# Tuning a nanobody against the flagellar protein FlgN

Target, FlgN from Bacillota: MSAAALTELTRLLEEQVQLYRTLNELAGRKEEALRLADVEAVEQINKLEQALVVKGGRLEKQRYEAQADLAVAWGVPVAELTLRAIAERADWATVARCRAAGAELGKLLAELEERNARCASIIAGALELVKRTLGGVAAGKNLVDRRV

Starting nanobody: EVQLVESGGGLVQPGGSLRLSCAASGRTGGIGMLAWFRQAPGQEREFVAGISVRYGSTLYADSVRGRFTNSRDNSKNTLYLQMNSLRAEDTAVYYCAAANFFLPLFFDDPDFYSYWGQGTLVTVSS

A model of the two together, with the target as the first chain:
Amino acid sequence: MSAAALTELTRLLEEQVQLYRTLNELAGRKEEALRLADVEAVEQINKLEQALVVKGGRLEKQRYEAQADLAVAWGVPVAELTLRAIAERADWATVARCRAAGAELGKLLAELEERNARCASIIAGALELVKRTLGGVAAGKNLVDRRV
Amino acid sequence: EVQLVESGGGLVQPGGSLRLSCAASGRTGGIGMLAWFRQAPGQEREFVAGISVRYGSTLYADSVRGRFTNSRDNSKNTLYLQMNSLRAEDTAVYYCAAANFFLPLFFDDPDFYSYWGQGTLVTVSS
Repeated sequence: MSAAALTELTRLLEEQVQLYRTLNELAGRKEEALRLADVEAVEQINKLEQALVVKGGRLEKQRYEAQADLAVAWGVPVAELTLRAIAERADWATVARCRAAGAELGKLLAELEERNARCASIIAGALELVKRTLGGVAAGKNLVDRRV
Repeated sequence: EVQLVESGGGLVQPGGSLRLSCAASGRTGGIGMLAWFRQAPGQEREFVAGISVRYGSTLYADSVRGRFTNSRDNSKNTLYLQMNSLRAEDTAVYYCAAANFFLPLFFDDPDFYSYWGQGTLVTVSS
């Protein structure tokens, strides 16, 4: 087993943690911009999010490849390469660091889903209000045609 | 938010079979992995079986390997656990769990799973 390979995997997980922290910050700023109906701010935040989602995909691929390389080195399928299995072979401090990064990543992913759901709810509410207003305006326009 | 609802628990004799179901609803498009955990009275929650959504990879606890089969119906967002050759030590509340991201390192770690069902009781007794 290579301690360097587990260290590199942990580094990639920590890099993912930083990425999702930034995405959570942006989602929070987007939620506030949506509540204020600041369309320009929302558009700017969407552009930043899009770039980070692309970087996220590249980083996930690198992390999975690092996991696959370690699994090959140990002669096991990648799905069986769990921290529990690794703990039998690696020092406690290295395993603890890797576990901490993974737990933080899981927390950040859950938080991001919640923030994105709130943003989606605000958008849905705004669209419903627009539909009601446009429906009322269309009905009022038809009534105005009778003034003459 | 994801809601998970287990069903299929009950009383069964040693050597018998049960099939558990876990229906996922809500914002399920982000789920990366699904798992079954179980908890017997006075014990900690124990990993039983897991499946990745994206990669189709499976993992089984050694205690259930060869007896339990984890599967997923992609069209219904439903996770199944087929339990054969049941033993008294399989008696527990079985929980379905989901995480937004597939990380094989954490496949059997309950702390990585963000969404949990309420559980379904399986009792193996003569």

The site was a largely helical face of FlgN, with a hydrophobic patch (Leu9, Leu13, Leu83, Leu105, Leu109), a short loop at Leu81 and Thr82, and charged residues around the edge. The nanobody met it mainly through CDR3. Numbering is sequential along each chain, not an antibody scheme. All structures and binding effects here are model predictions, not experimental results.

## The CDR3 tip and its flanks

L103I outperformed the starting design in silico and became the best design so far. Like the leucine, this CDR3 isoleucine lay against the target's Leu13 and Arg63, while the binder's Phe101 newly reached Tyr20. Branching nearer the backbone may have shifted the loop favorably.

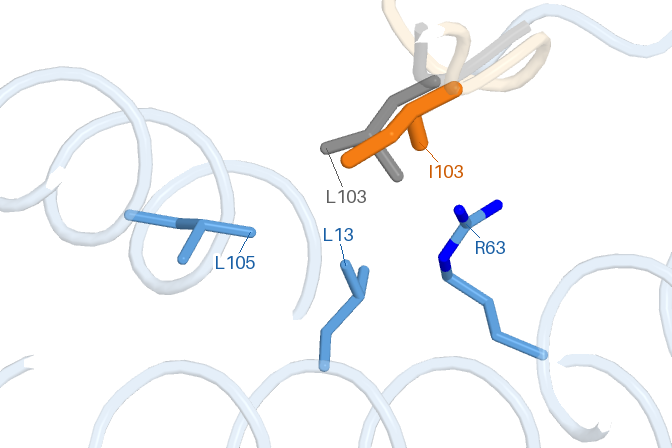
L103I beside target Leu13, Arg63 and Leu105, with the old side chain gray, the new one orange and target residues blue. Dashes in these pictures mark polar contacts in a single prediction; the text goes by what most predictions agree on, which may be fewer bonds.

With D109N+S114G, computed binding stayed about level, and neither substitution was kept. In CDR3, Asp109 had only grazed the target's Arg99, and Ser114 its Gly106 and Ala110. Losing such marginal contacts apparently cost little.

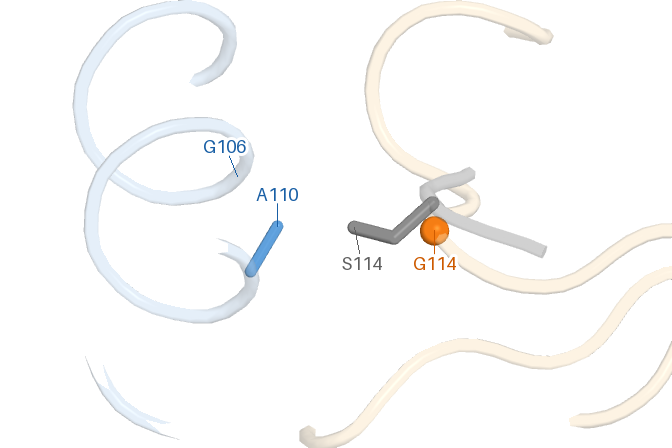
S114G near target Gly106 and Ala110.

P104I+F106E+D108S+S114N made the modelled interface deteriorate sharply, leaving no reliable pose. Pro104 had rested on the target's Gln67, Val78 and Ala79, Phe106 had sat among Leu13, Leu83, Cys98 and Gly102, and Asp108 had formed a salt bridge with Arg84. A carboxylate in that greasy pocket was a plausible culprit, though not an isolated one.

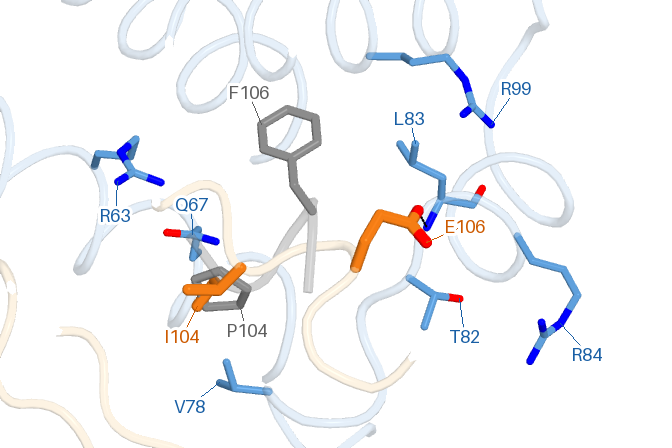
P104I and F106E with target Gln67, Val78, Leu83 and Arg99.

Y55P+I103F+F107T+D108N underperformed badly in silico. Phe103 found the target's Leu9, Leu13 and Gln67, but the other new residues made no lasting contact. Gone were CDR2 Tyr55's contact with the target's Tyr64, Phe107's with Ala79, and Asp108's with Thr82 and Arg84. The combined losses probably outweighed anything the new ring offered.

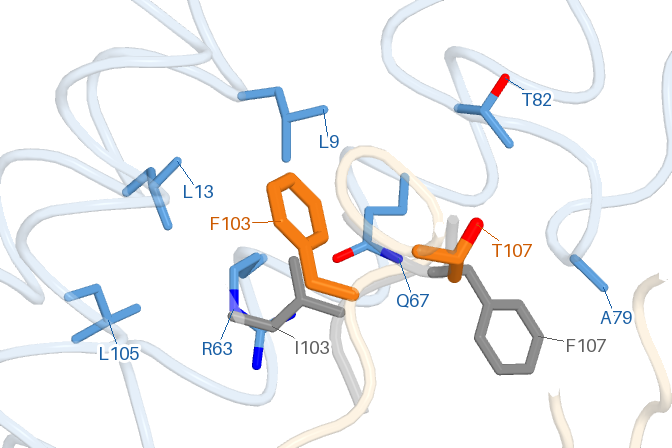
I103F and F107T with target Leu9, Leu13, Gln67 and Ala79.

Computed binding went far down for R27G+Y55V+F101L+F106R, which could not be placed with confidence. It removed CDR1 Arg27's salt bridge to the target's Glu113, Tyr55's ring beside Tyr64, and Phe101's ring against Tyr20, Glu60 and Leu109. It also put a charge at the hydrophobic position 106, so blame could not be assigned.

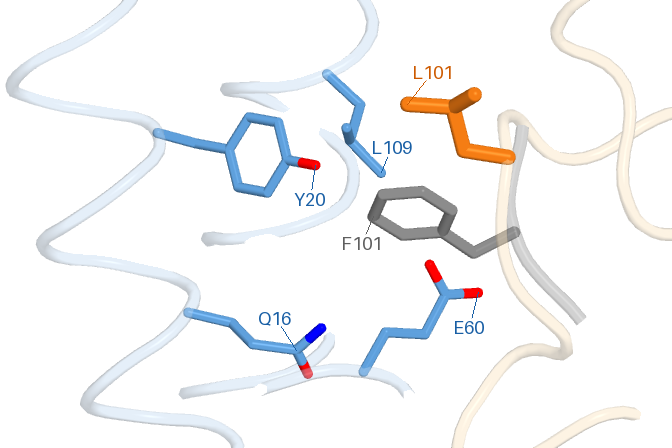
F101L, laid onto the earlier design's pose, near target Tyr20, Glu60 and Leu109.

The modelled interface also deteriorated severely with F106L+D108N, again without a dependable pose. Leucine is hydrophobic but smaller than the phenylalanine that had lain between the target's Leu13 and Gly102, and asparagine lacks the charge that had paired with Arg84. Either loss could have mattered.

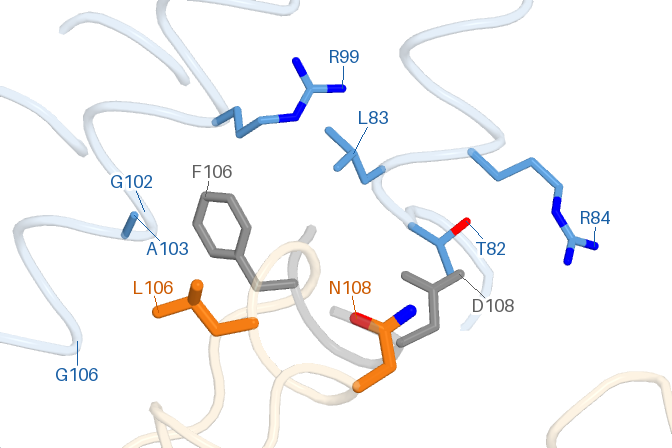
F106L and D108N with target Thr82, Leu83, Arg84 and Gly102.

## CDR3 along the target's loop and hydrophobic patch

L105I underperformed the best design so far in silico. The binder's Leu105 had touched the target's Leu9 and Leu83 and made a backbone hydrogen bond to Leu83. Isoleucine kept both interactions with Leu83 and added a backbone bond to Leu81 and contact with Ile86, but lost Leu9, which may have mattered more.

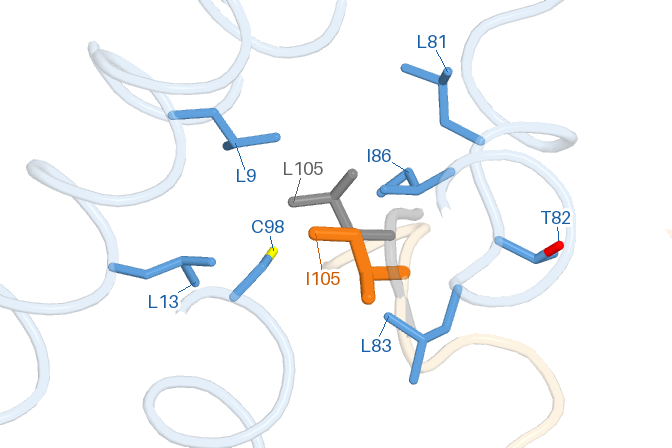
L105I among target Leu9, Leu81, Leu83 and Ile86.

For L59V+I103N+P104L+F112L, computed binding dropped steeply and no convincing pose emerged. CDR2 Leu59 had leaned on the target's Glu80, and Phe112 on its Gly102 and Leu105. Both became smaller, and the loop lost its proline. Polar asparagine beside the target's Leu13 was one likely liability.

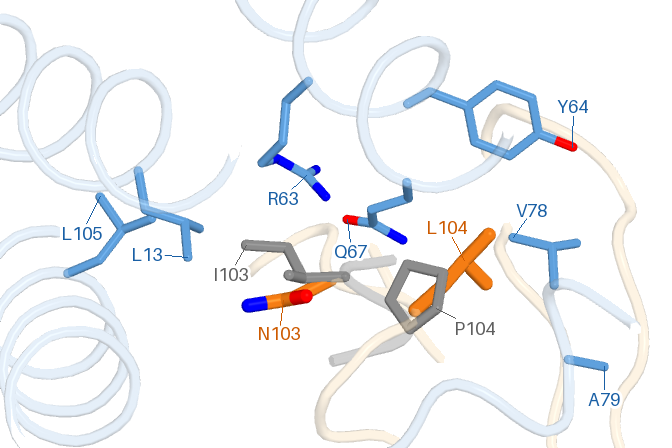
P104L and I103N with target Leu13, Arg63, Gln67 and Val78.

I103W+P104L+F107M+F112Q performed about the same in silico and was not adopted. Trp103 hydrogen-bonded to the target's Gln16 and Glu60 and covered Tyr20, Arg63, Leu105 and Leu109, partly taking over from the binder's Phe101. Leu104 met the target's Tyr64 and Val78, while Met107 and Gln112 touched little. Gains and losses seemed to cancel, and the proline was evidently replaceable here.

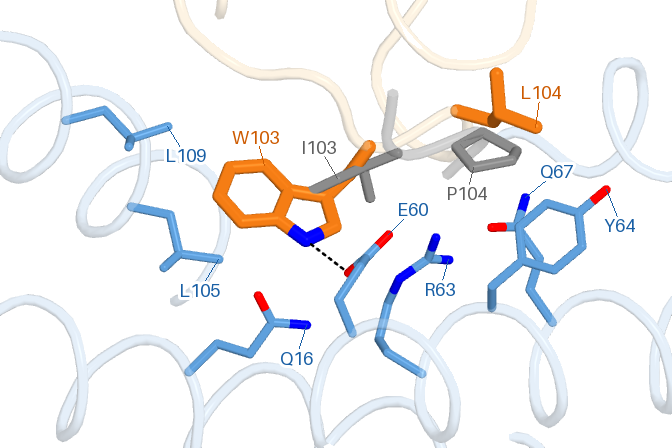
I103W and P104L with target Gln16, Glu60, Tyr64 and Leu109.

F101L+L105R+F106Y+F112L sent computed binding far down, with no trustworthy pose. It shrank the binder's Phe101 and Phe112, and brought a charge and a hydroxyl to positions that had faced the target's Leu9, Leu13 and Leu83. Burying those polar groups was probably costly.

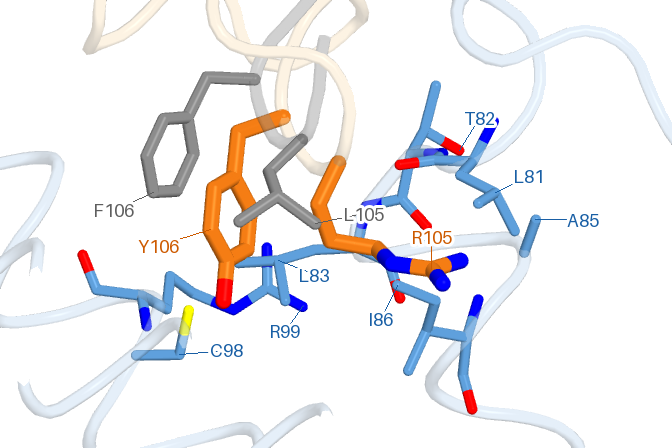
L105R and F106Y, laid onto the earlier design's pose, near target Leu83, Ile86 and Cys98.

Y55F+L105Y underperformed heavily in silico and yielded no credible complex. Position 55, beside the target's Tyr64, lost only a hydroxyl, so the likelier problem was a bulky ring in the space by Leu9 and Leu83.

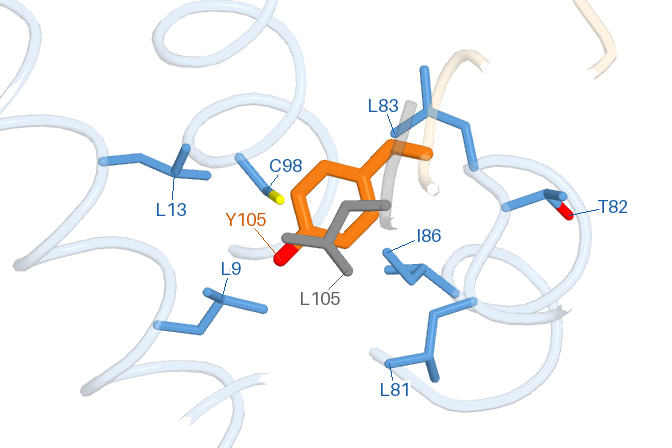
L105Y among target Leu9, Leu13, Leu83 and Ile86.

Under S57N+I103Y+L105K+D109S the modelled interface deteriorated drastically, and its geometry became uncertain. CDR2 Ser57 and CDR3 Asp109 had merely brushed the target's Ala79 and Arg99. Position 103 had tolerated tryptophan, so suspicion fell mostly on the lysine's charge near the target's Leu9 and Leu83.

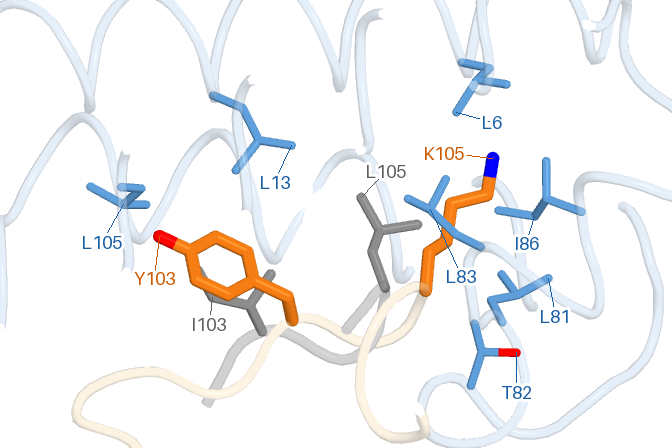
L105K and I103Y, laid onto the earlier design's pose, near target Leu13, Leu83 and Leu105.

Y55S+L105Q improved the modelled interface, and both substitutions were carried forward. Ser55 gave up the contact with the target's Tyr64. Gln105 retained Leu9 and Leu83, added Ile86 and Cys98, and made backbone hydrogen bonds to Leu81 and Leu83, plus a side-chain bond to Leu81's backbone. A slim, neutral amide with a partner may have suited this spot, though the substitutions were not tested separately on this background.

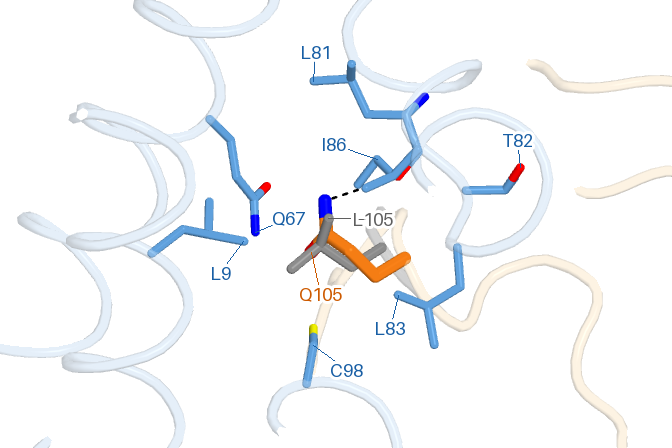
L105Q with target Leu9, Leu81, Leu83, Ile86 and Cys98.

Computed binding went down with L34M+Q105I. CDR1 position 34 made no persistent target contact either way. Ile105 kept the backbone pairing but lost the target's Leu9 and Cys98 and the side-chain hydrogen bond, while the binder's Phe106 slipped off Leu83 and Cys98. Looser packing was a reasonable explanation.

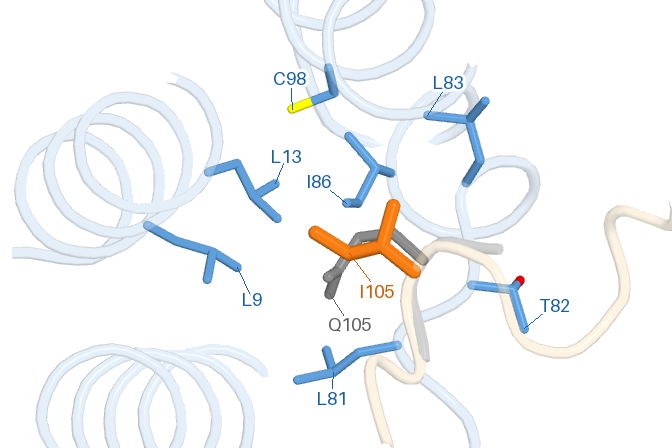
Q105I with target Leu9, Leu81, Leu83 and Cys98.

## CDR3 from base to tip

S57F+N100F+P104F+F107Y underperformed in silico. Phe57 settled on the target's Ala79, Tyr107 hydrogen-bonded to that residue's backbone, and Phe100 extended from Leu109 to Ala110 and Glu113. However, Phe104 lacked the proline's contact with Leu81, the binder's Leu59 left Glu80, and Phe102 lost its backbone bond to Arg63. The extra bulk may have shifted the loops.

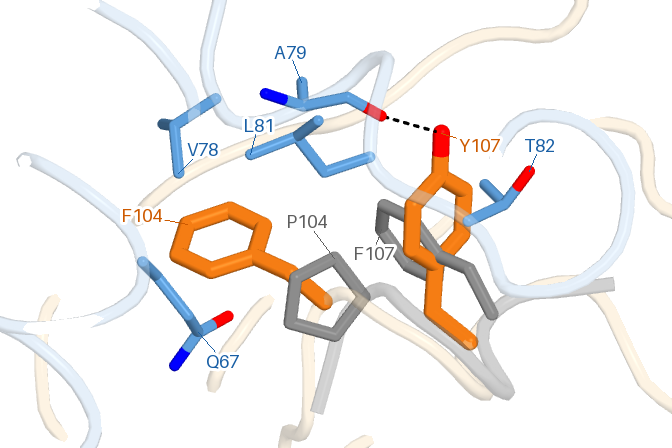
P104F and F107Y with target Gln67, Val78, Ala79 and Thr82.

Restoring the original leucines with I103L+Q105L made the modelled interface deteriorate greatly. Position 103 still touched the target's Leu13 and Arg63. The binder's Leu105 kept the backbone pairing but missed Leu9 and the side-chain bond to Leu81, and Phe106 traded Leu13 and Cys98 for Arg99. These shifts only partly explained so large a drop.

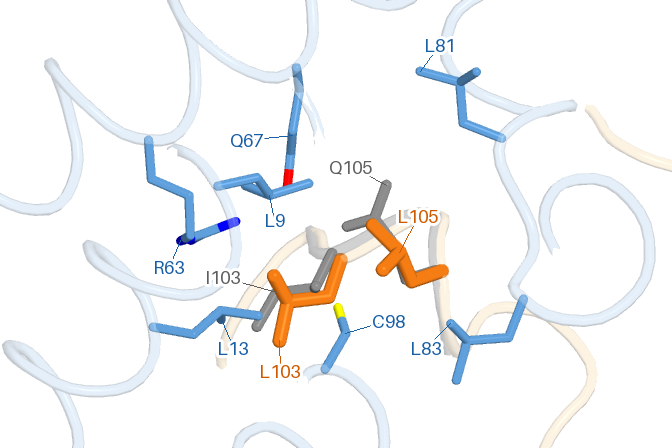
Q105L and I103L with target Leu9, Leu13, Arg63 and Leu83.

N100H+Q105I+F112Y+S114A outperformed the best design so far in silico and replaced it. His100 spanned the target's Leu109, Ala110 and Glu113, where asparagine had reached only Leu109. Tyr112 lay over the target's Gly102 and Gly106, Ala114 made only glancing contact, and the binder's Arg27 gained salt bridges to Glu113 and Glu114. This time Ile105 did reach Leu9. Since isoleucine there had featured in earlier setbacks, its effect probably depended on the accompanying substitutions, none of which could be credited alone.

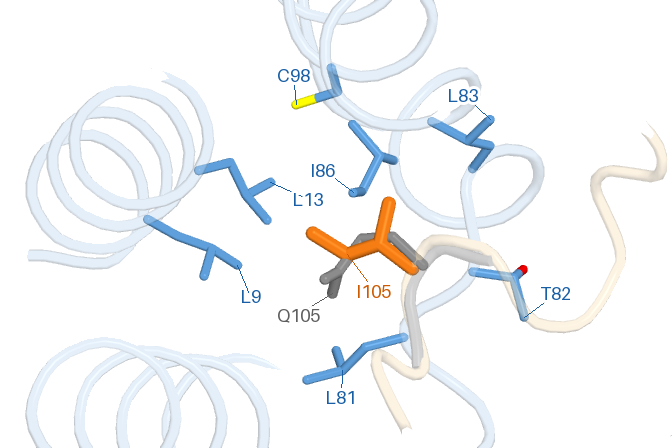
Q105I with target Leu9, Leu81, Leu83 and Ile86.

## What FlgN wants from a binder

The overall best design carried Y55S+N100H+L103I+L105I+F112Y+S114A. It far outperformed the starting nanobody in silico, with a confidently predicted interface.

Final sequence: EVQLVESGGGLVQPGGSLRLSCAASGRTGGIGMLAWFRQAPGQEREFVAGISVRSGSTLYADSVRGRFTNSRDNSKNTLYLQMNSLRAEDTAVYYCAAAHFFIPIFFDDPDYYAYWGQGTLVTVSS

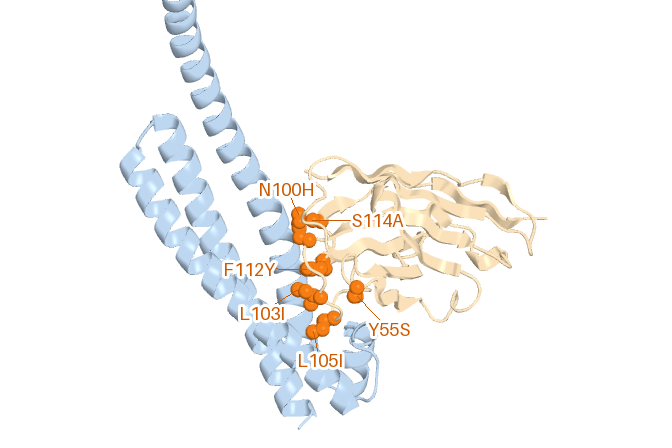
The whole final complex, with the target pale blue, the binder pale orange and side chains that differ from the start as orange spheres.

The predictions favored an interface carried by CDR3 positions 100 to 106. Binder position 105 needed an uncharged, medium-sized side chain, with its backbone paired to the target's Leu81 and Leu83. Glutamine or isoleucine served when it also reached Leu9. Phenylalanine suited position 106, against the target's Leu13, Leu83 and Gly102, and every mutant replacing it lost its pose, although each carried other substitutions too. Isoleucine beat leucine at 103, beside the target's Arg63, and Phe101 and Pro104 completed the hydrophobic contact.

At the edges, the best model had His100 over the target's Leu109 and Glu113, Tyr112 on the small residues Gly102 and Gly106, Arg27 facing Glu113 and Glu114, and Asp108 by Thr82. Tyr55 proved dispensable.

The predictions, mostly from combined substitutions, argued against charge at binder positions 105 and 106, a large ring at 105, shrinking Phe101 or Phe106, and replacing Asp108. They also gave no reliable reward for added aromatic bulk, which sometimes gained contacts at the edge while losing others.